A leucine on one of the target's helices stood out at this site, a large nonpolar side chain a short way along from a run of small serines. The target was a pyridoxamine 5'-phosphate oxidase N-terminal domain-containing protein from unclassified Candidatus Gracilibacteria, possibly just one domain of it, and the binder was a helical minibinder of 69 residues.

Target sequence: MEYTAILYELLSGNTYLSLATADENGTPWASPVVYEFDETQGNLFFISAPDSRHIRNISKNPTVAFSIYNSAQTVGNAFGIQGSGRVEEVDSMDMPAELRSSLLSKVSMIVLNRSHRFYKIMIDEIYLPHAERWKNDKPLRILVMKNNKNNP

Starting binder: SDRERIARRMKADPDLQRMIRTEPNLQRALAISVEERLRAAGRTGDPAARRRLMRDQILRVAEVYLGIR

The predicted pose of the binder on its target:
Amino acid sequence: MEYTAILYELLSGNTYLSLATADENGTPWASPVVYEFDETQGNLFFISAPDSRHIRNISKNPTVAFSIYNSAQTVGNAFGIQGSGRVEEVDSMDMPAELRSSLLSKVSMIVLNRSHRFYKIMIDEIYLPHAERWKNDKPLRILVMKNNKNNP
Amino acid sequence: SDRERIARRMKADPDLQRMIRTEPNLQRALAISVEERLRAAGRTGDPAARRRLMRDQILRVAEVYLGIR
């Protein structure tokens, strides 16, 4: 099983991630955001209004979790991404130009109505479901990406 | 406050100018946004209002693209 290839198919085949944030008290919030994946650096980018609840949460607590999956797939055989990381606002001009343009193209209607900024998820971990997870001697998930958390 | 600064930086960025000129989703969004604003203002037959609104919306795109606060 080529888990890296499955990961890239999931990332390229979806438009939204579900971003899990929490405020300074640990109260969770889930937000769908349009994303792009930077294969070169292993980062996710998204665009959001700076006054949104998930961005207010991130300003106090930058630690996040996220999931990516096709919600229309058949139950029982679905693969999805579970991951964690940290978020920071990025200067749009420091992003790969094609990702900046792709994000802006995908969200063109919403940016015309409200101010938006770009954000990067510095990925700490990504897991996929184990292909044979129904077997007792197999784990439920497999780690497919792990990065050093000491980098802010 | 910085519409002139945004306009100057937009003119200095050929990639942004190309995106505005040619990207189909953005062109559609700009057209829809301008027409809705013209209709709300009762100015659908006013070419000068259309030009002003289009410029306003293009500058909003440029602000986001360039990261101007």

All structures and outcomes were computed, not measured, so every statement about binding rests on a prediction for the interface. That leucine, Leu112, lay against binder helices 3 and 4. Each step altered the current lead, initially the starting binder, and was compared with it.

## Step 1: M19A+R60I+Y65E+L66Y

Binder Met19 had rested against target Ser101, Leu104 and Ser105, and Arg60 had hydrogen-bonded to the backbone of target Leu112. Tyr65 had engaged target Ser92, Arg100 and Leu104, while Leu66 grazed target Asp91, Ser92 and Met93. Computed binding went down sharply, and the lead stayed as it was. The variant could not be placed reliably. Lost nonpolar surface and hydrogen bonds may have contributed, but no single substitution could be blamed.

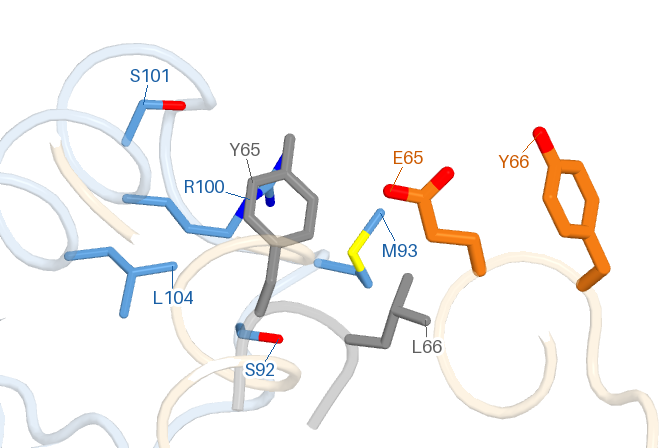
Y65E+L66Y laid onto the earlier pose near target Ser92, Met93, Arg100 and Leu104, with old side chains gray, new ones orange and target residues blue. Here and below, any dashes link polar atoms that lie close in one sampled model; the discussion ignores those that don't recur across predictions.

## Step 2: L66A

Binder Leu66, on helix 4, had only brushed target Asp91, Ser92 and Met93. Shortening it to alanine greatly reduced predicted binding and was not kept. No dependable pose emerged. Such light contact did not explain the loss; the leucine may have supported the binder's own fold.

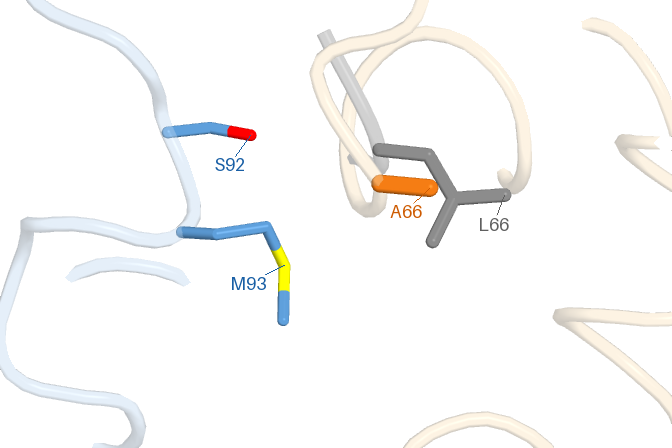
L66A beside target Ser92 and Met93.

## Step 3: I32A+R37K+G67F+I68Y

On binder helix 3, Ile32 had lain against target Met109, and Arg37 had hydrogen-bonded to the backbone of target Leu112. In the tail, the Gly67 backbone had bonded to target Ser92, while Ile68 made no lasting contact. The set was expected to hurt badly and was dropped. Its position on the target was uncertain. Replacing glycine may have restricted the tail's backbone, though that effect was not isolated.

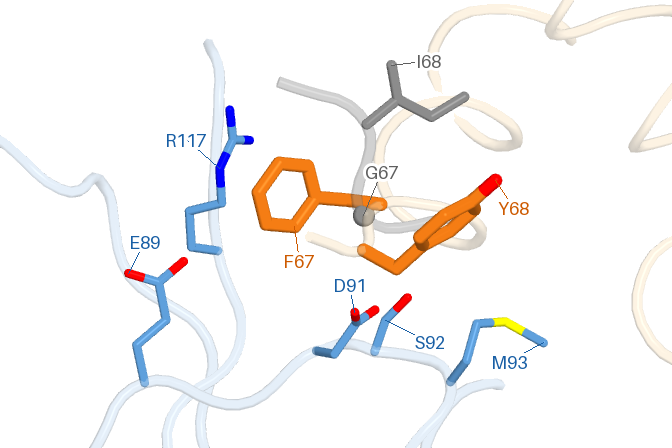
G67F+I68Y near target Glu89, Ser92, Met93 and Arg117.

## Step 4: E23Q

Binder Glu23, in the loop before helix 3, had touched and hydrogen-bonded to target Ser105. With glutamine, predicted binding was essentially unchanged, so the lead stood. Gln23 kept the contact but not the bond. Binder Leu26 settled against target Ser108, and Met19 lost touch with target Ser105. Neither the charge nor this hydrogen bond appeared indispensable.

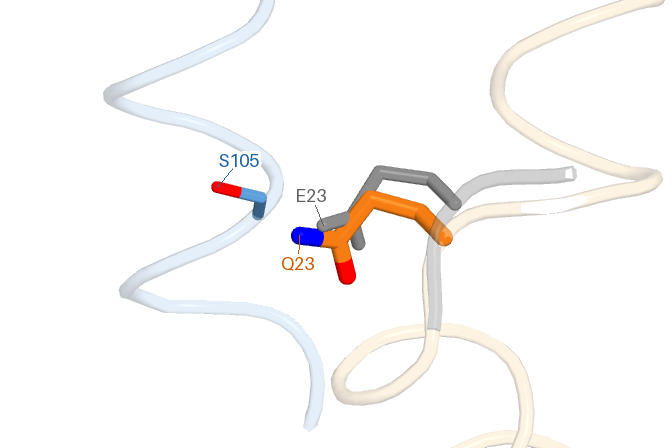
E23Q beside target Ser105.

## Step 5: D13E

Binder Asp13 sat in a loop, in marginal contact with target Met93. Computed binding went up with glutamate, and this variant became the current lead. Glu13 carried the same charge on a longer side chain and still only skimmed Met93, so the contacts left the gain unexplained.

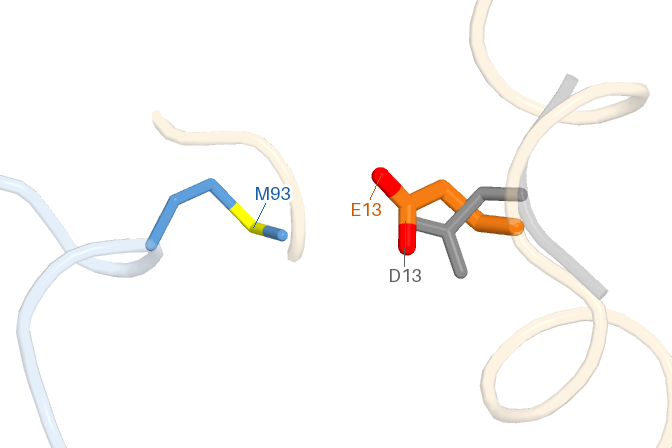
D13E near target Met93.

## Step 6: E23N+N25L+S33I+R60Y

Binder Glu23 and Asn25 had both hydrogen-bonded to target Ser105, while Ser33 and Arg60 had lain against target Leu112. Predicted binding was greatly reduced, and none of the substitutions was retained. No trustworthy complex was obtained. Leucine could not replace the side-chain bond of Asn25, and bulkier groups may have crowded Leu112, but the causes could not be separated.

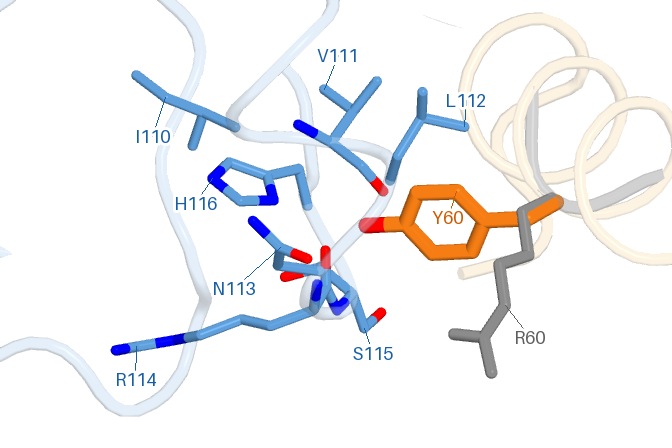
R60Y laid onto the earlier pose near target Val111, Leu112, Asn113 and Arg114.

## Step 7: R69K

The binder's last residue, Arg69, had formed a salt bridge with target Glu89 while lying near the like-charged target Arg117. Lysine left computed binding about level and was not adopted. It preserved the bridge, stayed near the same positive charge and leaned against Arg117. Either basic side chain seemed able to serve.

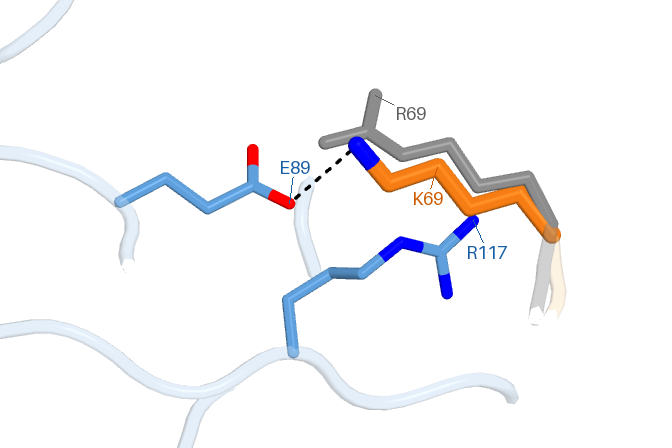
R69K with target Glu89 and Arg117.

## Step 8: L26P

Binder Leu26, early in helix 3, had made glancing contact with target Ser108. Proline was expected to hurt considerably, and the lead remained in place. The variant found no reliable orientation. Proline lacks a backbone amide hydrogen and may have distorted the helix, or the leucine may have been needed within the fold.

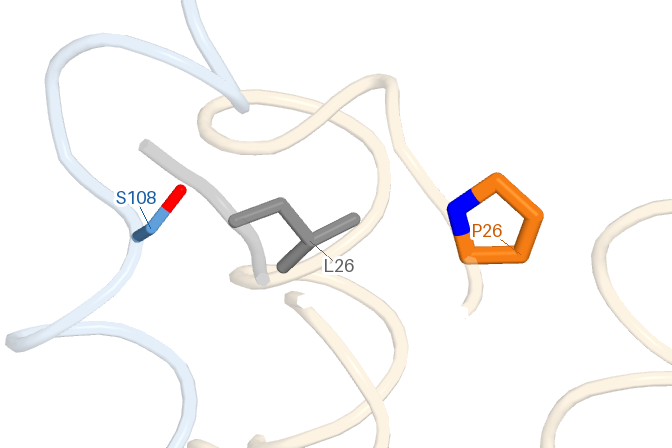
L26P laid onto the earlier pose near target Ser108.

## Step 9: E23D

Binder Glu23 had both leaned on target Ser105 and accepted a hydrogen bond there. Predicted binding was improved by aspartate, which joined D13E in the current lead. Asp23 kept the bond with less side-chain contact. Since glutamine had lost that bond at no evident cost, bonding alone was an unlikely explanation. The shorter side chain, with less freedom to move, may have steadied the turn into helix 3.

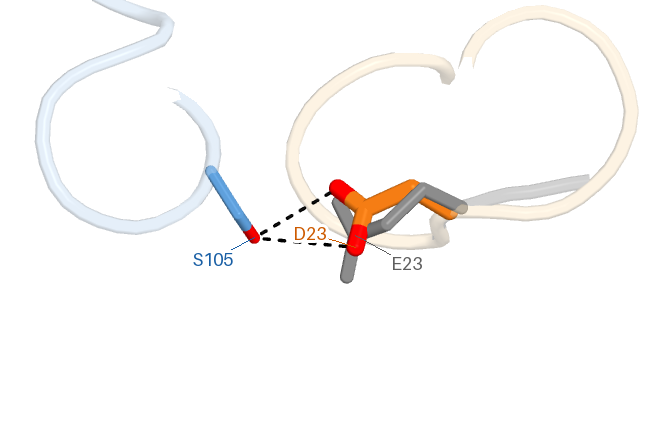
E23D beside target Ser105.

## Step 10: Q57H

Binder Gln57, on helix 4, had hydrogen-bonded to the backbone of target Leu112. Histidine made no clear difference to computed binding and was not kept at this step. Its ring lay against Leu112 instead of bonding to it. Binder Arg60 also lost its bond to that backbone and Ser33 its contact with Leu112, while the Leu66 backbone gained a bond to target Ser92. Gains and losses apparently balanced.

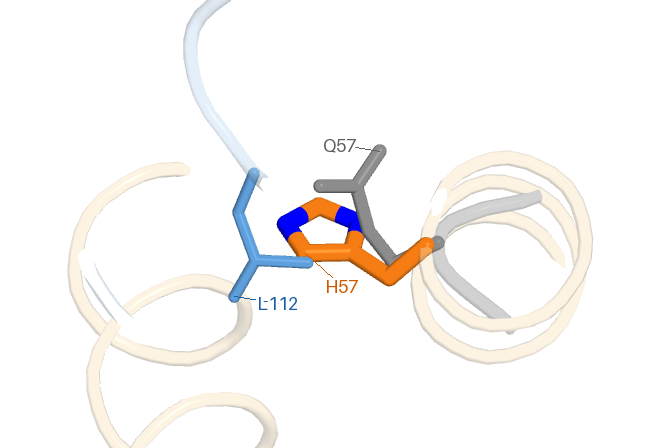
Q57H beside target Leu112.

## Step 11: A29F

Binder Ala29, on helix 3, had nestled against target Ser108 and Met109. With phenylalanine there, computed binding went down steeply, and alanine stayed. Phe29 reached only Ser108. Binder Asn25 lost its bond to target Ser105, while Ile32 and Ser33 parted from target Met109 and Leu112, respectively. The ring probably wedged the helix away from a surface that a methyl group had fitted closely.

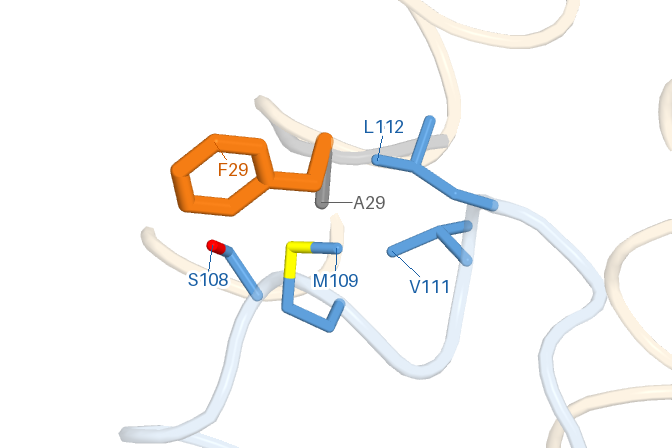
A29F among target Ser108, Met109, Val111 and Leu112.

## Step 12: D23G

Binder Asp23 had hydrogen-bonded to target Ser105. Removing its side chain caused a large reduction in predicted binding, so aspartate was retained. Gly23 made no stable contact, and binder Met19 and Asn25 lost their contact and hydrogen bond, respectively, with Ser105. Because glutamine had been tolerated, the likelier cause was a loosened loop that unsettled its neighbors, beyond the loss of its own bond.

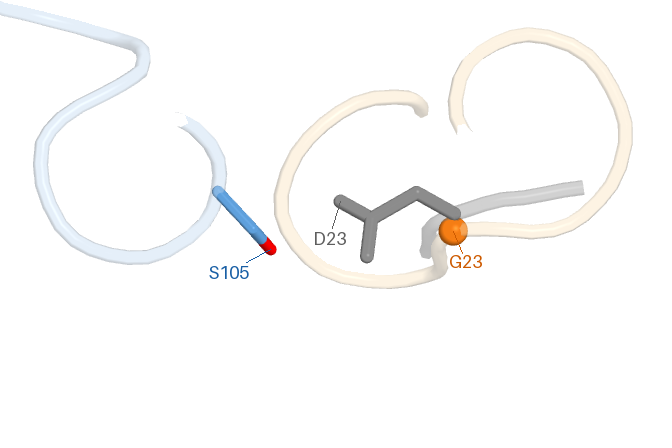
D23G near target Ser105.

## Step 13: N25D+L26K+R37A+V64L

Binder Asn25 had bonded to target Ser105, and Leu26 had grazed target Ser108. Arg37 had hydrogen-bonded to target Asn113 and the Leu112 backbone, and Val64 had rested on target Val111 and Phe118. Together the substitutions were expected to hurt severely, and they were discarded. No pose could be trusted. Alanine could not make the arginine's bonds, and new charges may have disturbed helix 3, but individual effects remained unknown.

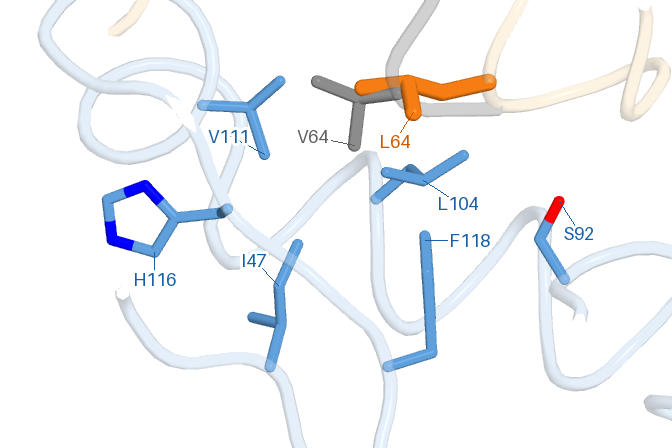
V64L near target Leu104, Val111, His116 and Phe118.

## Step 14: D2S+M19F+I32T+Q57H

Binder Asp2 had made no persistent contact. Met19 had covered target Ser101, Leu104 and Ser105, Ile32 had met target Met109, and Gln57 had bonded to the backbone of target Leu112. The combination was expected to help, and all four substitutions entered the current lead.

Phe19 and Thr32 kept their predecessors' partners, His57 lay against Leu112, and Ser2 remained out of contact. Binder Val64 gained contacts with target Leu104 and His116, while Ser33 left Leu112 and Arg60 lost its bond to that residue's backbone. A rigid ring at position 19 may have fitted the target helix better, but credit could not be assigned. Q57H alone had been neutral.

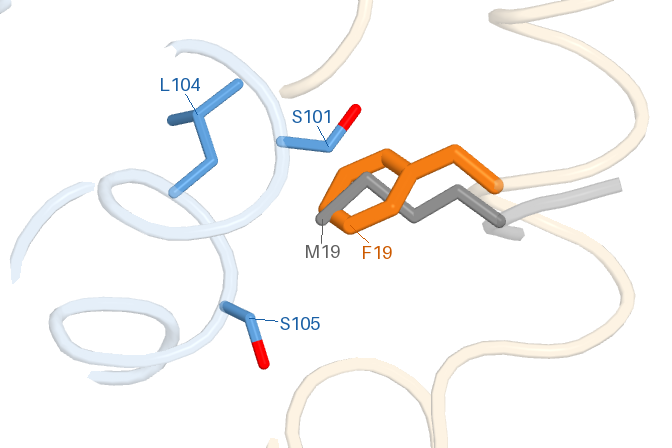
M19F with target Ser101, Leu104 and Ser105.

## Step 15: R9K

Binder Arg9, on helix 1, had just reached target Met93. Predicted binding held roughly steady with lysine, and the lead was unaltered. Lys9 made no consistent contact, suggesting that this peripheral touch had contributed little.

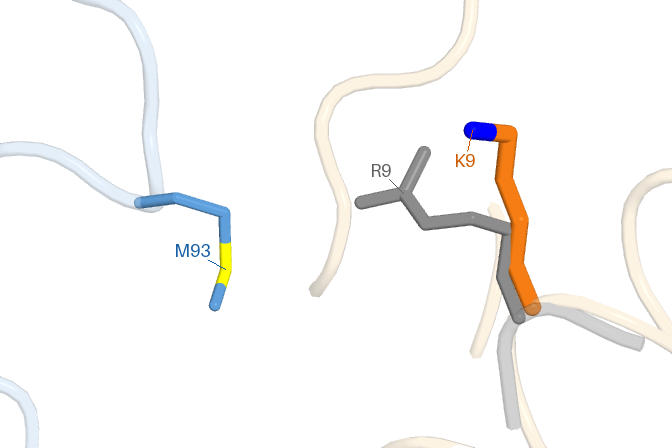
R9K near target Met93.

## Step 16: N25L+R60W+V64W+Y65D

Binder Asn25 had bonded to target Ser105. Arg60 had lain along target Val111, Leu112 and Arg114, and Val64 against target Leu104 and His116. Tyr65 had bonded to target Ser92 and Arg100 and contacted Met93 and Leu104. Computed binding went down heavily, and the set was rejected. The complex could not be modelled with confidence. The tryptophans may have been too bulky, and aspartate lacked the tyrosine's broad ring, though neither effect was tested alone.

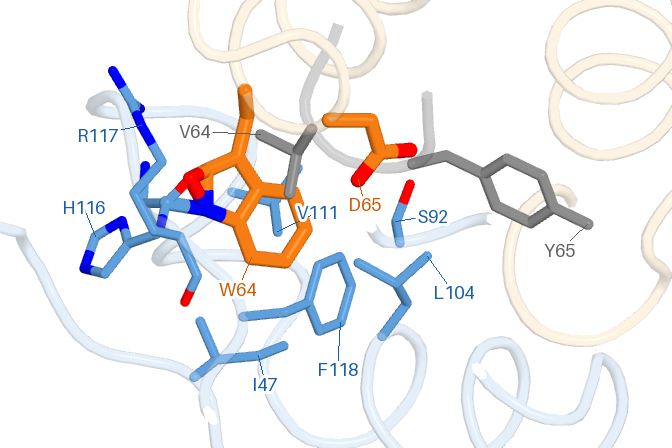
V64W+Y65D laid out near target Ser92, Leu104, Val111, His116 and Phe118.

## What the predictions favored

The best design came from step 14 and carried D2S+D13E+M19F+E23D+I32T+Q57H. Its interface was modelled with confidence, and predicted binding was greatly improved over the start.

Final binder: SSRERIARRMKAEPDLQRFIRTDPNLQRALATSVEERLRAAGRTGDPAARRRLMRDHILRVAEVYLGIR

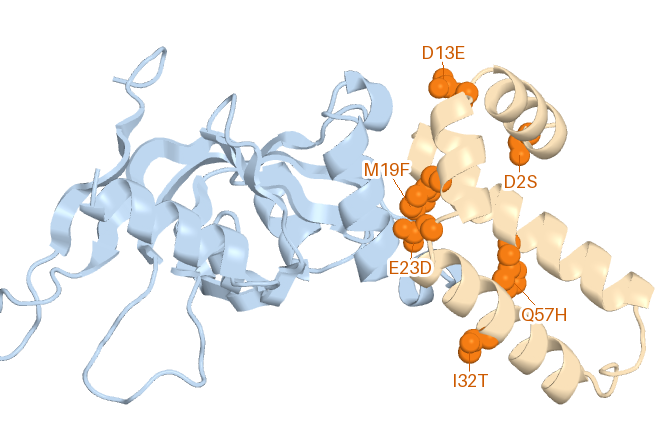
The final complex, with the target pale blue, the binder pale orange and side chains that differ from the start shown as orange spheres.

The predictions favored a close fit along the target's helical surface. Around target Ser105, that meant short hydrogen-bonding side chains at binder positions 23 and 25, with aspartate the best residue tried at 23, and a sizeable nonpolar group such as Phe19 spanning target Ser101 to Ser105. Target Ser108 and Met109 suited a small residue at binder position 29, with Thr32 alongside. Binder Leu30, His57 and Arg60 surrounded target Leu112, and Arg37 bonded to target Asn113.

Toward the binder's tail, the favored design placed compact Val64 against target Leu104 and His116, and aromatic Tyr65 against target Met93, Arg100 and Leu104. The backbones of Tyr65 and Gly67 bonded to target Ser92, and either arginine or lysine at binder position 69 paired with target Glu89. Glutamate was preferred to aspartate at position 13, for reasons the contacts did not reveal.

Single substitutions argued against a bulky ring at binder position 29, glycine at 23, proline at 26 and alanine at 66, the last two despite slight target contact. Replacing Asn25, Arg37, Arg60, Val64, Tyr65 or Gly67 was disfavored only in combinations, so their individual importance remained an inference.